The target, the Ig-like V-type domain of rat CEACAM3: LLTIDPVPRHAAKGESVLLQVRNLPEDLRMFIWFKSVYTSQIFKIAEYSRAINYVFRGPAHSGRETVYTNGSLLLQDATEKDTGLYTLQIIYRNFKIETAHVQVSVHT

The starting nanobody: EVQLVESGGGLVQPGRSLTLSCAASGFTISSYMMGWYRQAPGKQRELVAAIYGGKINYADSVKGRFTISRDNAKNSIYLQMNSLRPEDTALYYCAALDKRRAHFYWGQGTQVTVSS

Modelled complex:
């Protein structure tokens, strides 16, 4: 069962937040992180392609994010503007799609 | 500039048929995965049918009823939907995937409503 947990659950300004993914499917083709519940292109932070083992940055990438091949997303130097829902979208080898959401909470 | 434009949606009674079309521009569809996805209100977007490299994948819920096809000369894909059911009601999206860059292109969608 795919799970995503923010670490820490409540971050202070300036801390790093890891969106920790467990049980990323082995049969994925790619995954995409969005800074939104919506999966429109403008919210794309980054996408990972398994075929070439490469991460492409999207328009919403702030320069403070690191994507790991296990699906996890590290956000460094968090601010209040980073608070919100983030979405992980997975595209499987058979092209089925699965989405999961996680809350980032940053306080002053 | 990559564009995908869907058409052919509408309101139909159960048991009837519709054909959806998706015209692509800005790239040649023969080298991409092309597919149809759908999203009902309050649900996640799900695969309906995909075609890539001569292989076709269908969602289990549509096998035997829907057929995806490709016309390279018109740079278009189609979805023939037969024996429509109320649970097929959704916004249907055309999709293209450049696997090398992990970049997914989407159309704006065409609404299919099957009302009993």
């Amino acid at each position: 069962l795919l799970t995503i947990d923010p670490v820490p659950r409540h971050a202070a300004k300036g801390e790093s937040v890891l969106l920790q993914v467990r049980n990323l499917p082995e049969d994925l083709r790619m995954f995409i992180w969005f800074k939104s519940v919506y999966t429109s292109q403008i919210f794309k932070i980054a996408e990972y392609s398994r075929a070439i083992n490469y991460v492409f940055r999207g328009p919403a990438h702030s320069g403070r994010e690191t994507v790991y091949t296990n699906g996890s997303l590290l956000l460094q130097d968090a601010t209040e503007k980073d608070t919100g829902l983030y979405t992980l979208q997975i595209i499987y080898r058979n092209f089925k799609i699965e989405t999961a959401h996680v809350q980032v909470s940053v306080h002053t | 500039e990559v564009q995908l434009v869907e058409s052919g949606g509408g309101l139909v009674q159960p048991g009837r048929s519709l054909t959806l079309s998706c015209a692509a521009s800005g790239f040649t569809i023969s080298s991409y995965m092309m597919g149809w996805y759908r999203q009902a209100p309050g649900k996640q977007r799900e695969l309906v049918a995909a075609i890539y490299g001569g292989k076709i994948n269908y969602a289990d819920s549509v096998k035997g009823r829907f057929t995806i096809s490709r016309d390279n000369a018109k740079n278009s894909i189609y979805l023939q939907m037969n024996s429509l059911r109320p649970e097929d009601t959704a916004l249907y999206y055309c999709a293209a995937l450049d696997k090398r860059r992990a970049h997914f292109y989407w159309g704006q969608g065409t609404q299919v409503t099957v009302s009993s």

The site consists mostly of strands. Target Phe95 meets binder Met33, Leu47, Ala50, Tyr52 and Leu97, while the CDR3 loop reaches target Met30, Glu47 and Phe56. Numbering is sequential along each chain. All structures and outcomes here come from computation rather than experiment.

## Position 57

What does histidine in place of Asn57 do in CDR2?

Prediction: The variant scores level with the start, which remains the current lead. Histidine rests against target Asn94 and Phe95, which asparagine only grazes, but the closer contact brings no evident advantage.

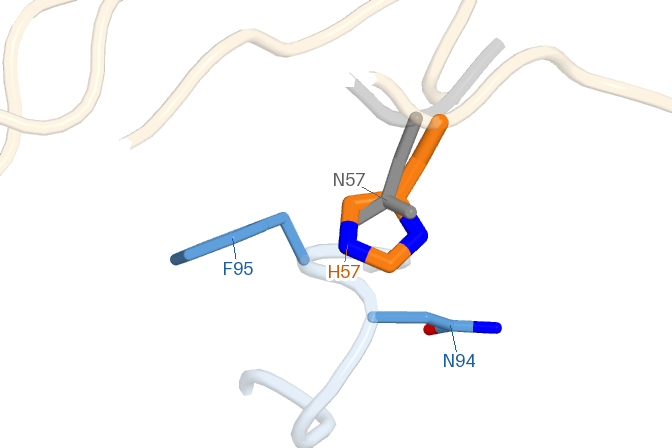
Histidine (orange) in place of Asn57 (gray), with target Asn94 and Phe95 (blue). In every panel, a dashed line is a polar contact in that particular model; the discussion ignores those that don't recur across predictions.

## Positions 101 and 103

How does CDR3 take aspartate in place of Arg101 and glutamate in place of His103?

Prediction: This variant is predicted to bind better and becomes the current lead. Residue 101 leaves target Phe56 for a salt bridge with target Arg29 and a backbone hydrogen bond to Ser49. Residue 103 loses its hydrogen bond to target Lys44. The charge pairing may outweigh that loss, though neither substitution is isolated.

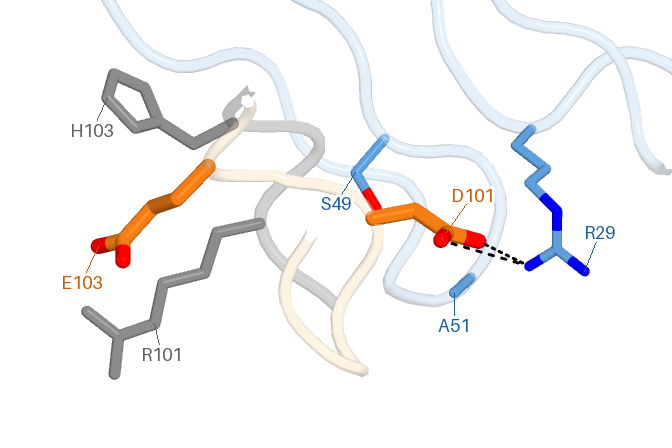
Aspartate at 101 and glutamate at 103, with target Arg29, Ser49 and Ala51.

## Position 102

What about proline in place of Ala102?

Prediction: It scores far below the current lead. Alanine lies against target Phe56, whereas the proline variant cannot be placed reliably. Proline restricts the backbone and lacks an amide hydrogen, either of which could upset the loop.

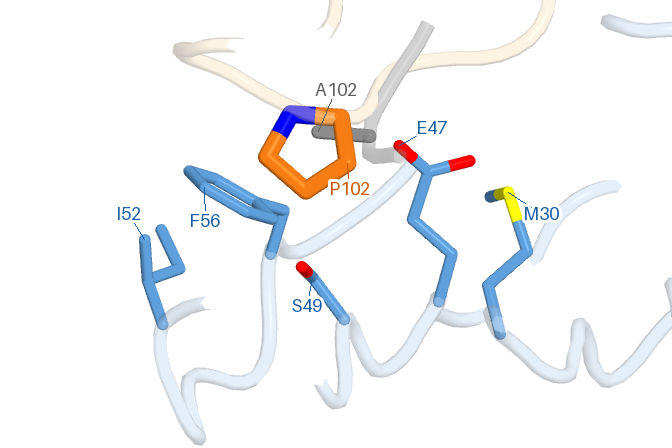
Proline at 102, with target Met30, Glu47 and Phe56.

## Positions 100 and 101

What follows from tyrosine in place of Arg100 and arginine in place of Asp101?

Prediction: The pair is predicted to improve binding and is carried forward. Tyr100 keeps the backbone hydrogen bond to target Ser49 and adds packing against Ala51 and Ile52, plausible partners for an aromatic ring. Arg101 exchanges the salt bridge to target Arg29 for one to Glu47 and regains Phe56.

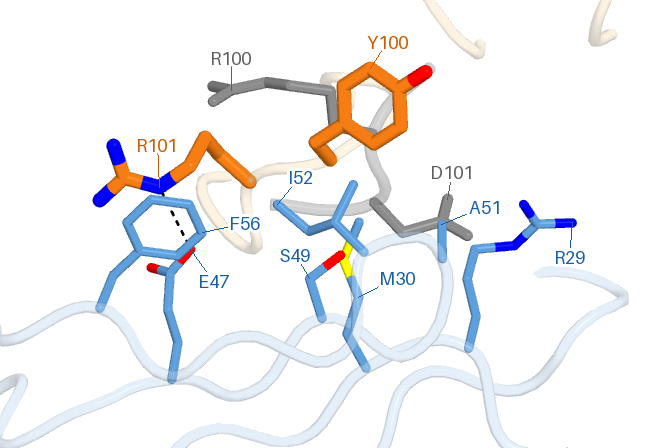
Tyrosine at 100 and arginine at 101, with target Glu47, Ala51, Ile52 and Phe56.

## Position 102 again

How does isoleucine in place of Ala102 fare?

Prediction: It underperforms badly in silico. Both residues touch target Met30 and Ile32, and isoleucine also reaches Ile91. However, binder Leu97 loses target Ile91 and binder Tyr100 loses target Ala51, suggesting that the bulk displaces neighbours in this loop arrangement.

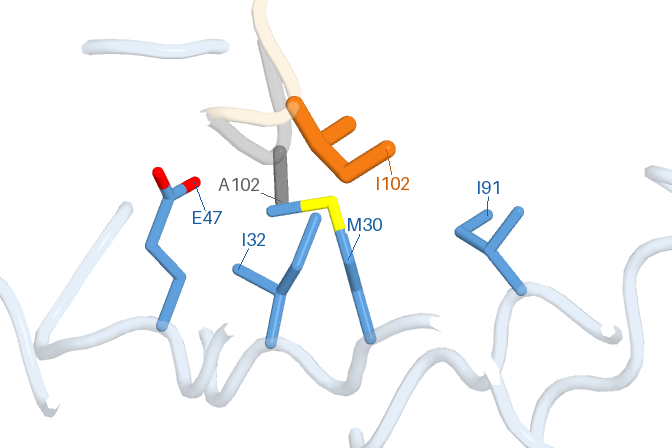
Isoleucine at 102, with target Met30, Ile32 and Ile91.

## Positions 50 and 101

What happens with asparagine in place of Ala50 and aspartate in place of Arg101?

Prediction: The pair is predicted to be harmless, without displacing the current lead. Asn50 largely loses alanine's contact with target Phe95, and the salt bridge from 101 moves from target Glu47 to Arg29. As the binder shifts, its Leu47 gains target Phe95 and its Leu97 loses target Ile91, so gains and losses may cancel.

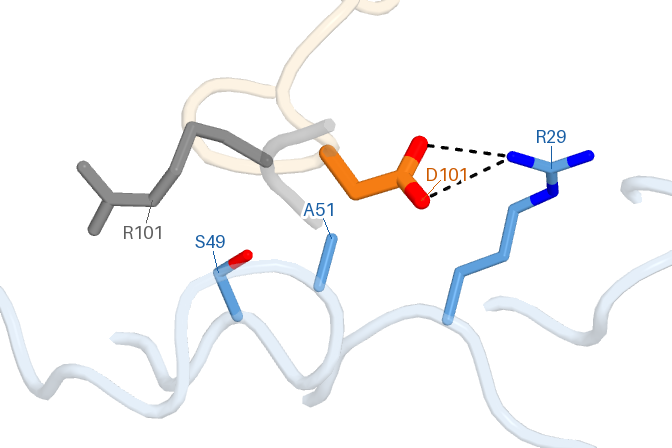
Aspartate at 101, with target Arg29, Ser49 and Ala51.

## Positions 50, 101 and 102

And valine in place of Ala50, tryptophan in place of Arg101 and tyrosine in place of Ala102?

Prediction: The variant is predicted to bind much worse. All three side chains grow, and the charge that pairs with target Glu47 disappears. Crowding is plausible, but no trustworthy structure emerges to show it.

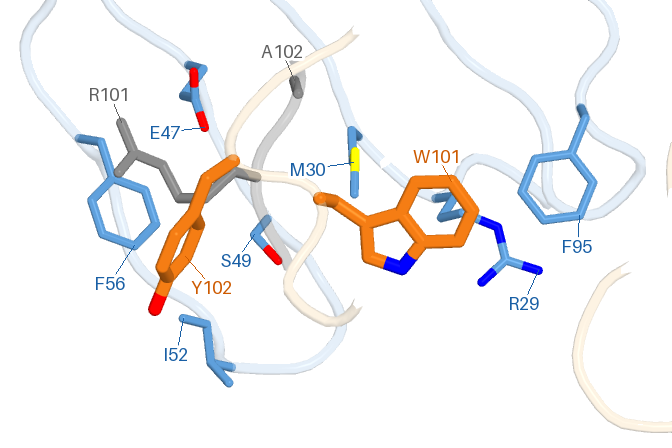
Tryptophan at 101 and tyrosine at 102, with target Met30, Glu47 and Phe56.

## Positions 102 and 103

What if isoleucine in place of Ala102 comes with histidine in place of Glu103?

Prediction: Together they score far below the current lead. His103 hydrogen bonds to target Glu47, but the binder shifts. Residue 102 moves from target Met30 and Ile32 to Ile52 and Phe56, giving up its backbone hydrogen bonds to Lys44 and Glu47, perhaps a costly exchange here.

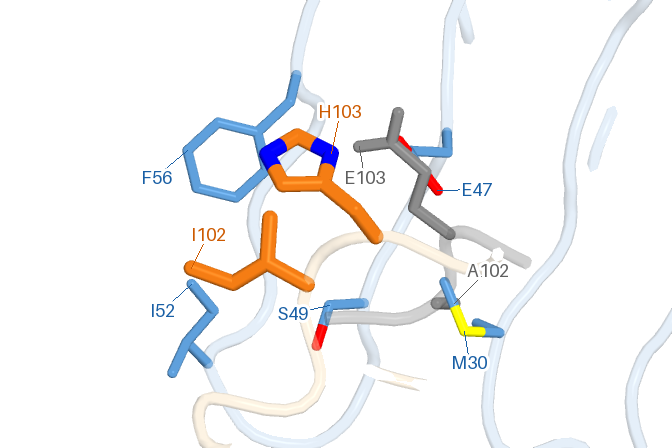
Isoleucine at 102 and histidine at 103, with target Glu47, Ile52 and Phe56.

## Positions 52, 97 and 100

What comes of isoleucine in place of Tyr52, tyrosine in place of Leu97 and valine in place of Tyr100?

Prediction: The set is predicted to be very harmful, and its placement is uncertain. Binder Tyr52 and Leu97 both touch target Phe95 in the current lead, so reshaping that cluster may be responsible.

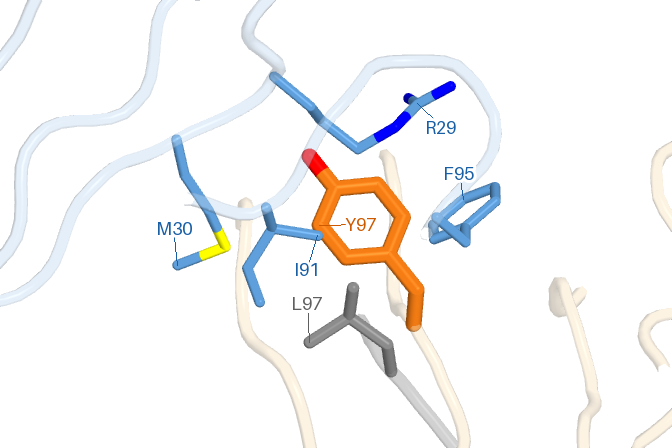
Tyrosine at 97, with target Met30, Ile91 and Phe95.

## Positions 57, 99 and 103

How about leucine in place of Asn57, tyrosine in place of Lys99 and threonine in place of Glu103?

Prediction: This variant scores far below the current lead. The new residues gain contact with target Phe95, Ala51 and Lys44, respectively. Yet binder Tyr100 loses target Ser49 and Ala51, and binder Ala50 loses target Phe95, which may matter more.

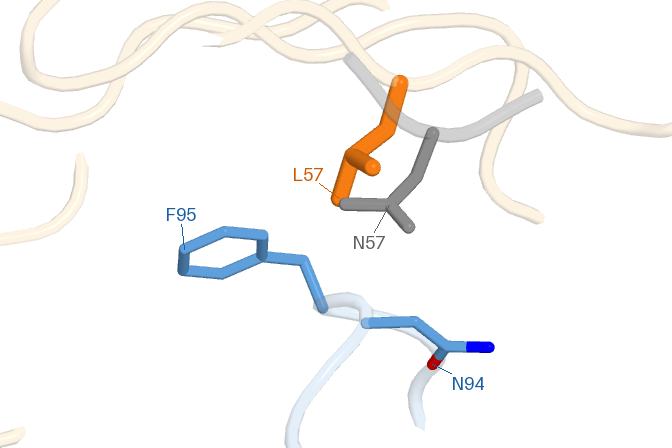
Leucine at 57, with target Asn94 and Phe95.

## Positions 29 and 101

What is the effect of valine in place of binder Ile29 and aspartate in place of Arg101?

Prediction: The pair is predicted to impair binding. Neither side chain at 29, in CDR1, makes lasting target contact. Asp101 again trades target Glu47 and Phe56 for Arg29, and the binder shifts. The contacts do not clearly explain the decline.

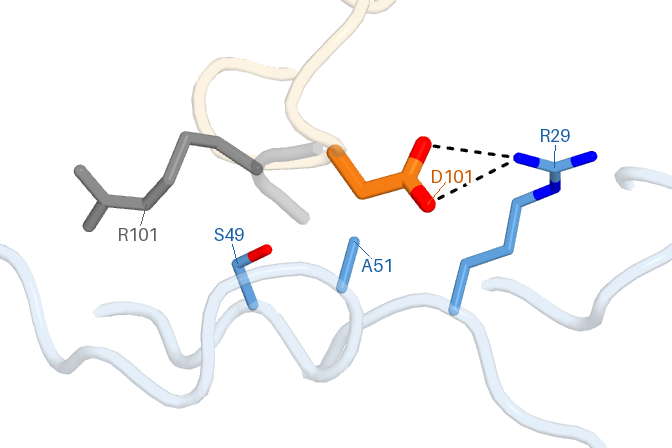
Aspartate at 101, with target Arg29, Ser49 and Ala51.

## Positions 50, 101 and 102 again

How do asparagine in place of Ala50, aspartate in place of Arg101 and isoleucine in place of Ala102 combine?

Prediction: The variant outperforms the current lead in silico and replaces it. The binder shifts, with Asp101 bridging to target Arg29 and Asn50 only brushing target Phe95. Ile102 settles against target Ile52 and Phe56, leaving Met30, which binder Phe104 now touches.

The first two substitutions together are neutral, so isoleucine makes the difference, although alone it is predicted to be harmful. Its partners may favor an arrangement with room for it.

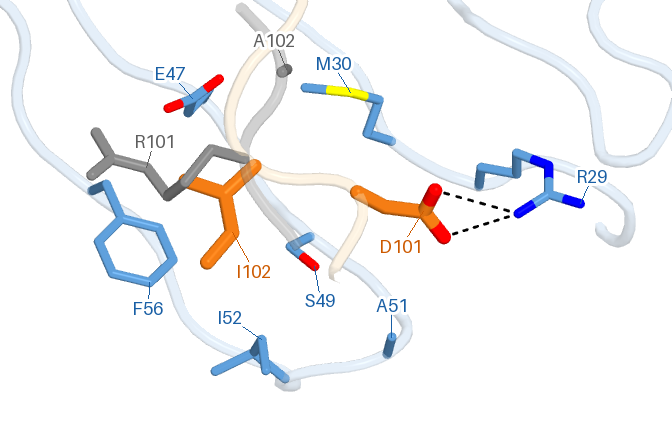
Aspartate at 101 and isoleucine at 102, with target Arg29, Ile52 and Phe56.

## Positions 101 and 104

What do threonine in place of Asp101 and aspartate in place of Phe104 do?

Prediction: The variant is predicted to bind far worse, with no dependable placement. Threonine cannot form the salt bridge to target Arg29. Aspartate probably suits the nonpolar surface beneath Phe104 poorly, as it comprises target Met30, Ile32, Ile91 and Ile97.

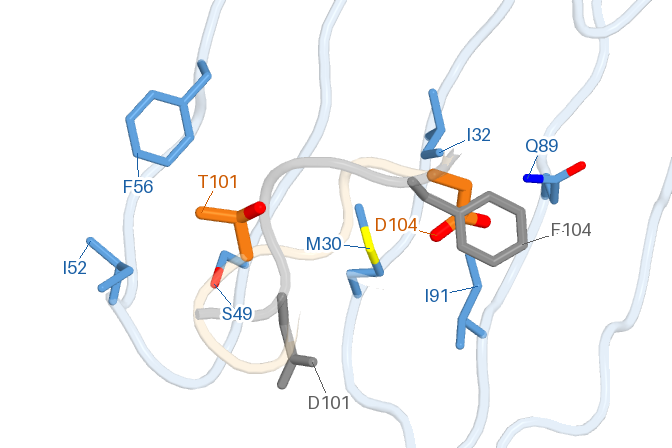
Threonine at 101 and aspartate at 104, with target Met30, Ile32, Ser49 and Ile91.

## Position 103

What does histidine in place of Glu103 do alone?

Prediction: It is predicted to be helpful and is kept. Glutamate has no lasting partner, whereas histidine lies against target Glu47 and hydrogen bonds to it. Removing a negative charge near that acid may also help. Binder Arg45 gains a hydrogen bond to target Thr39, while binder Tyr100 loosens its contacts.

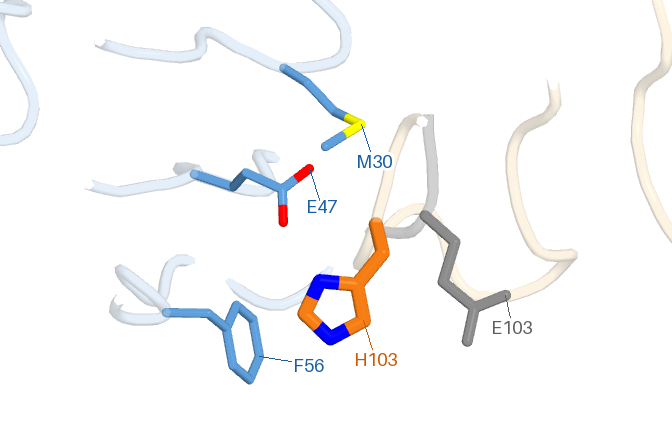
Histidine at 103, with target Met30, Glu47 and Phe56.

## Positions 101 and 104 again

What about glutamine in place of Asp101 and tyrosine in place of Phe104?

Prediction: The pair scores far below the current lead. Glutamine reduces the salt bridge with target Arg29 to a hydrogen bond. Tyrosine loses target Ile32 and brings a hydroxyl to a nonpolar patch. Either could contribute, and binder Leu47 and Tyr52 also lose target Phe95.

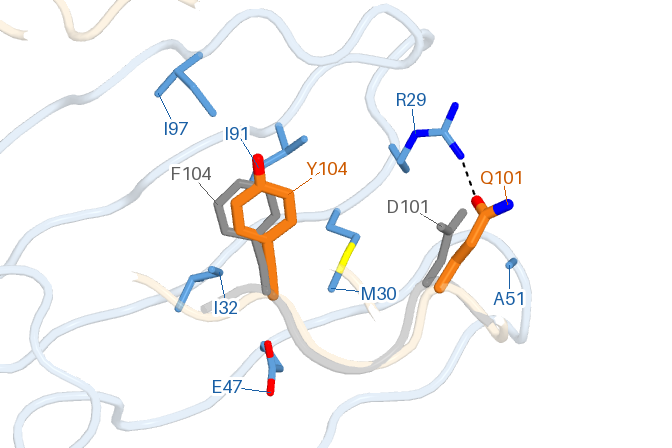
Glutamine at 101 and tyrosine at 104, with target Arg29, Met30, Ile32 and Ile91.

## Positions 55, 100 and 103

How do threonine in place of Lys55, aspartate in place of Tyr100 and glutamine in place of His103 fare?

Prediction: They underperform by a wide margin in silico. Residue 55 still has no lasting target contact, and 100 still only skims the surface. Gln103 touches target Glu47 without histidine's hydrogen bond, a possible cause, as is the added charge at 100.

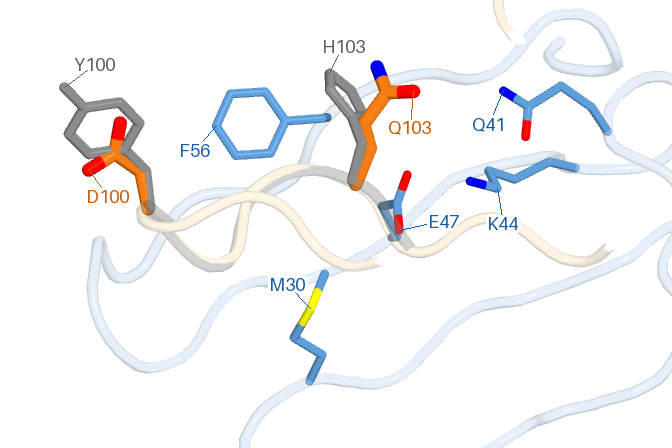
Aspartate at 100 and glutamine at 103, with target Lys44, Glu47 and Phe56.

## What the target wants

The best design carries Asn50, Tyr100, Asp101 and Ile102, with the original His103 restored, and is predicted to bind far better than the start.

Its sequence: EVQLVESGGGLVQPGRSLTLSCAASGFTISSYMMGWYRQAPGKQRELVANIYGGKINYADSVKGRFTISRDNAKNSIYLQMNSLRPEDTALYYCAALDKYDIHFYWGQGTQVTVSS

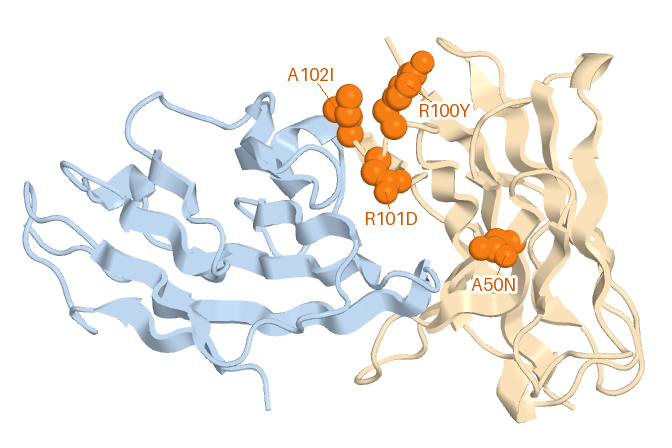
The final complex, with the target pale blue, the binder pale orange and side chains that differ from the start as orange spheres.

The predictions favor nonpolar and aromatic side chains around target Phe95, supplied by binder Met33, Leu47, Tyr52 and Leu97. Framework Tyr37, Gln44, Arg45 and Trp106 add hydrogen bonds.

In CDR3, they favor aspartate at 101 for target Arg29, isoleucine at 102 for target Phe56, histidine at 103 for target Glu47, and phenylalanine at 104 for target Met30, Ile32 and Ile91. These choices are linked: arginine also serves at 101 beside Ala102, and Ile102 is favored only in variants carrying Asn50 and Asp101.

The predictions argue against proline at 102. Less certainly, since these substitutions come in groups, they disfavor large aromatics at both 101 and 102, added polarity at 104, and reshaping the cluster around target Phe95.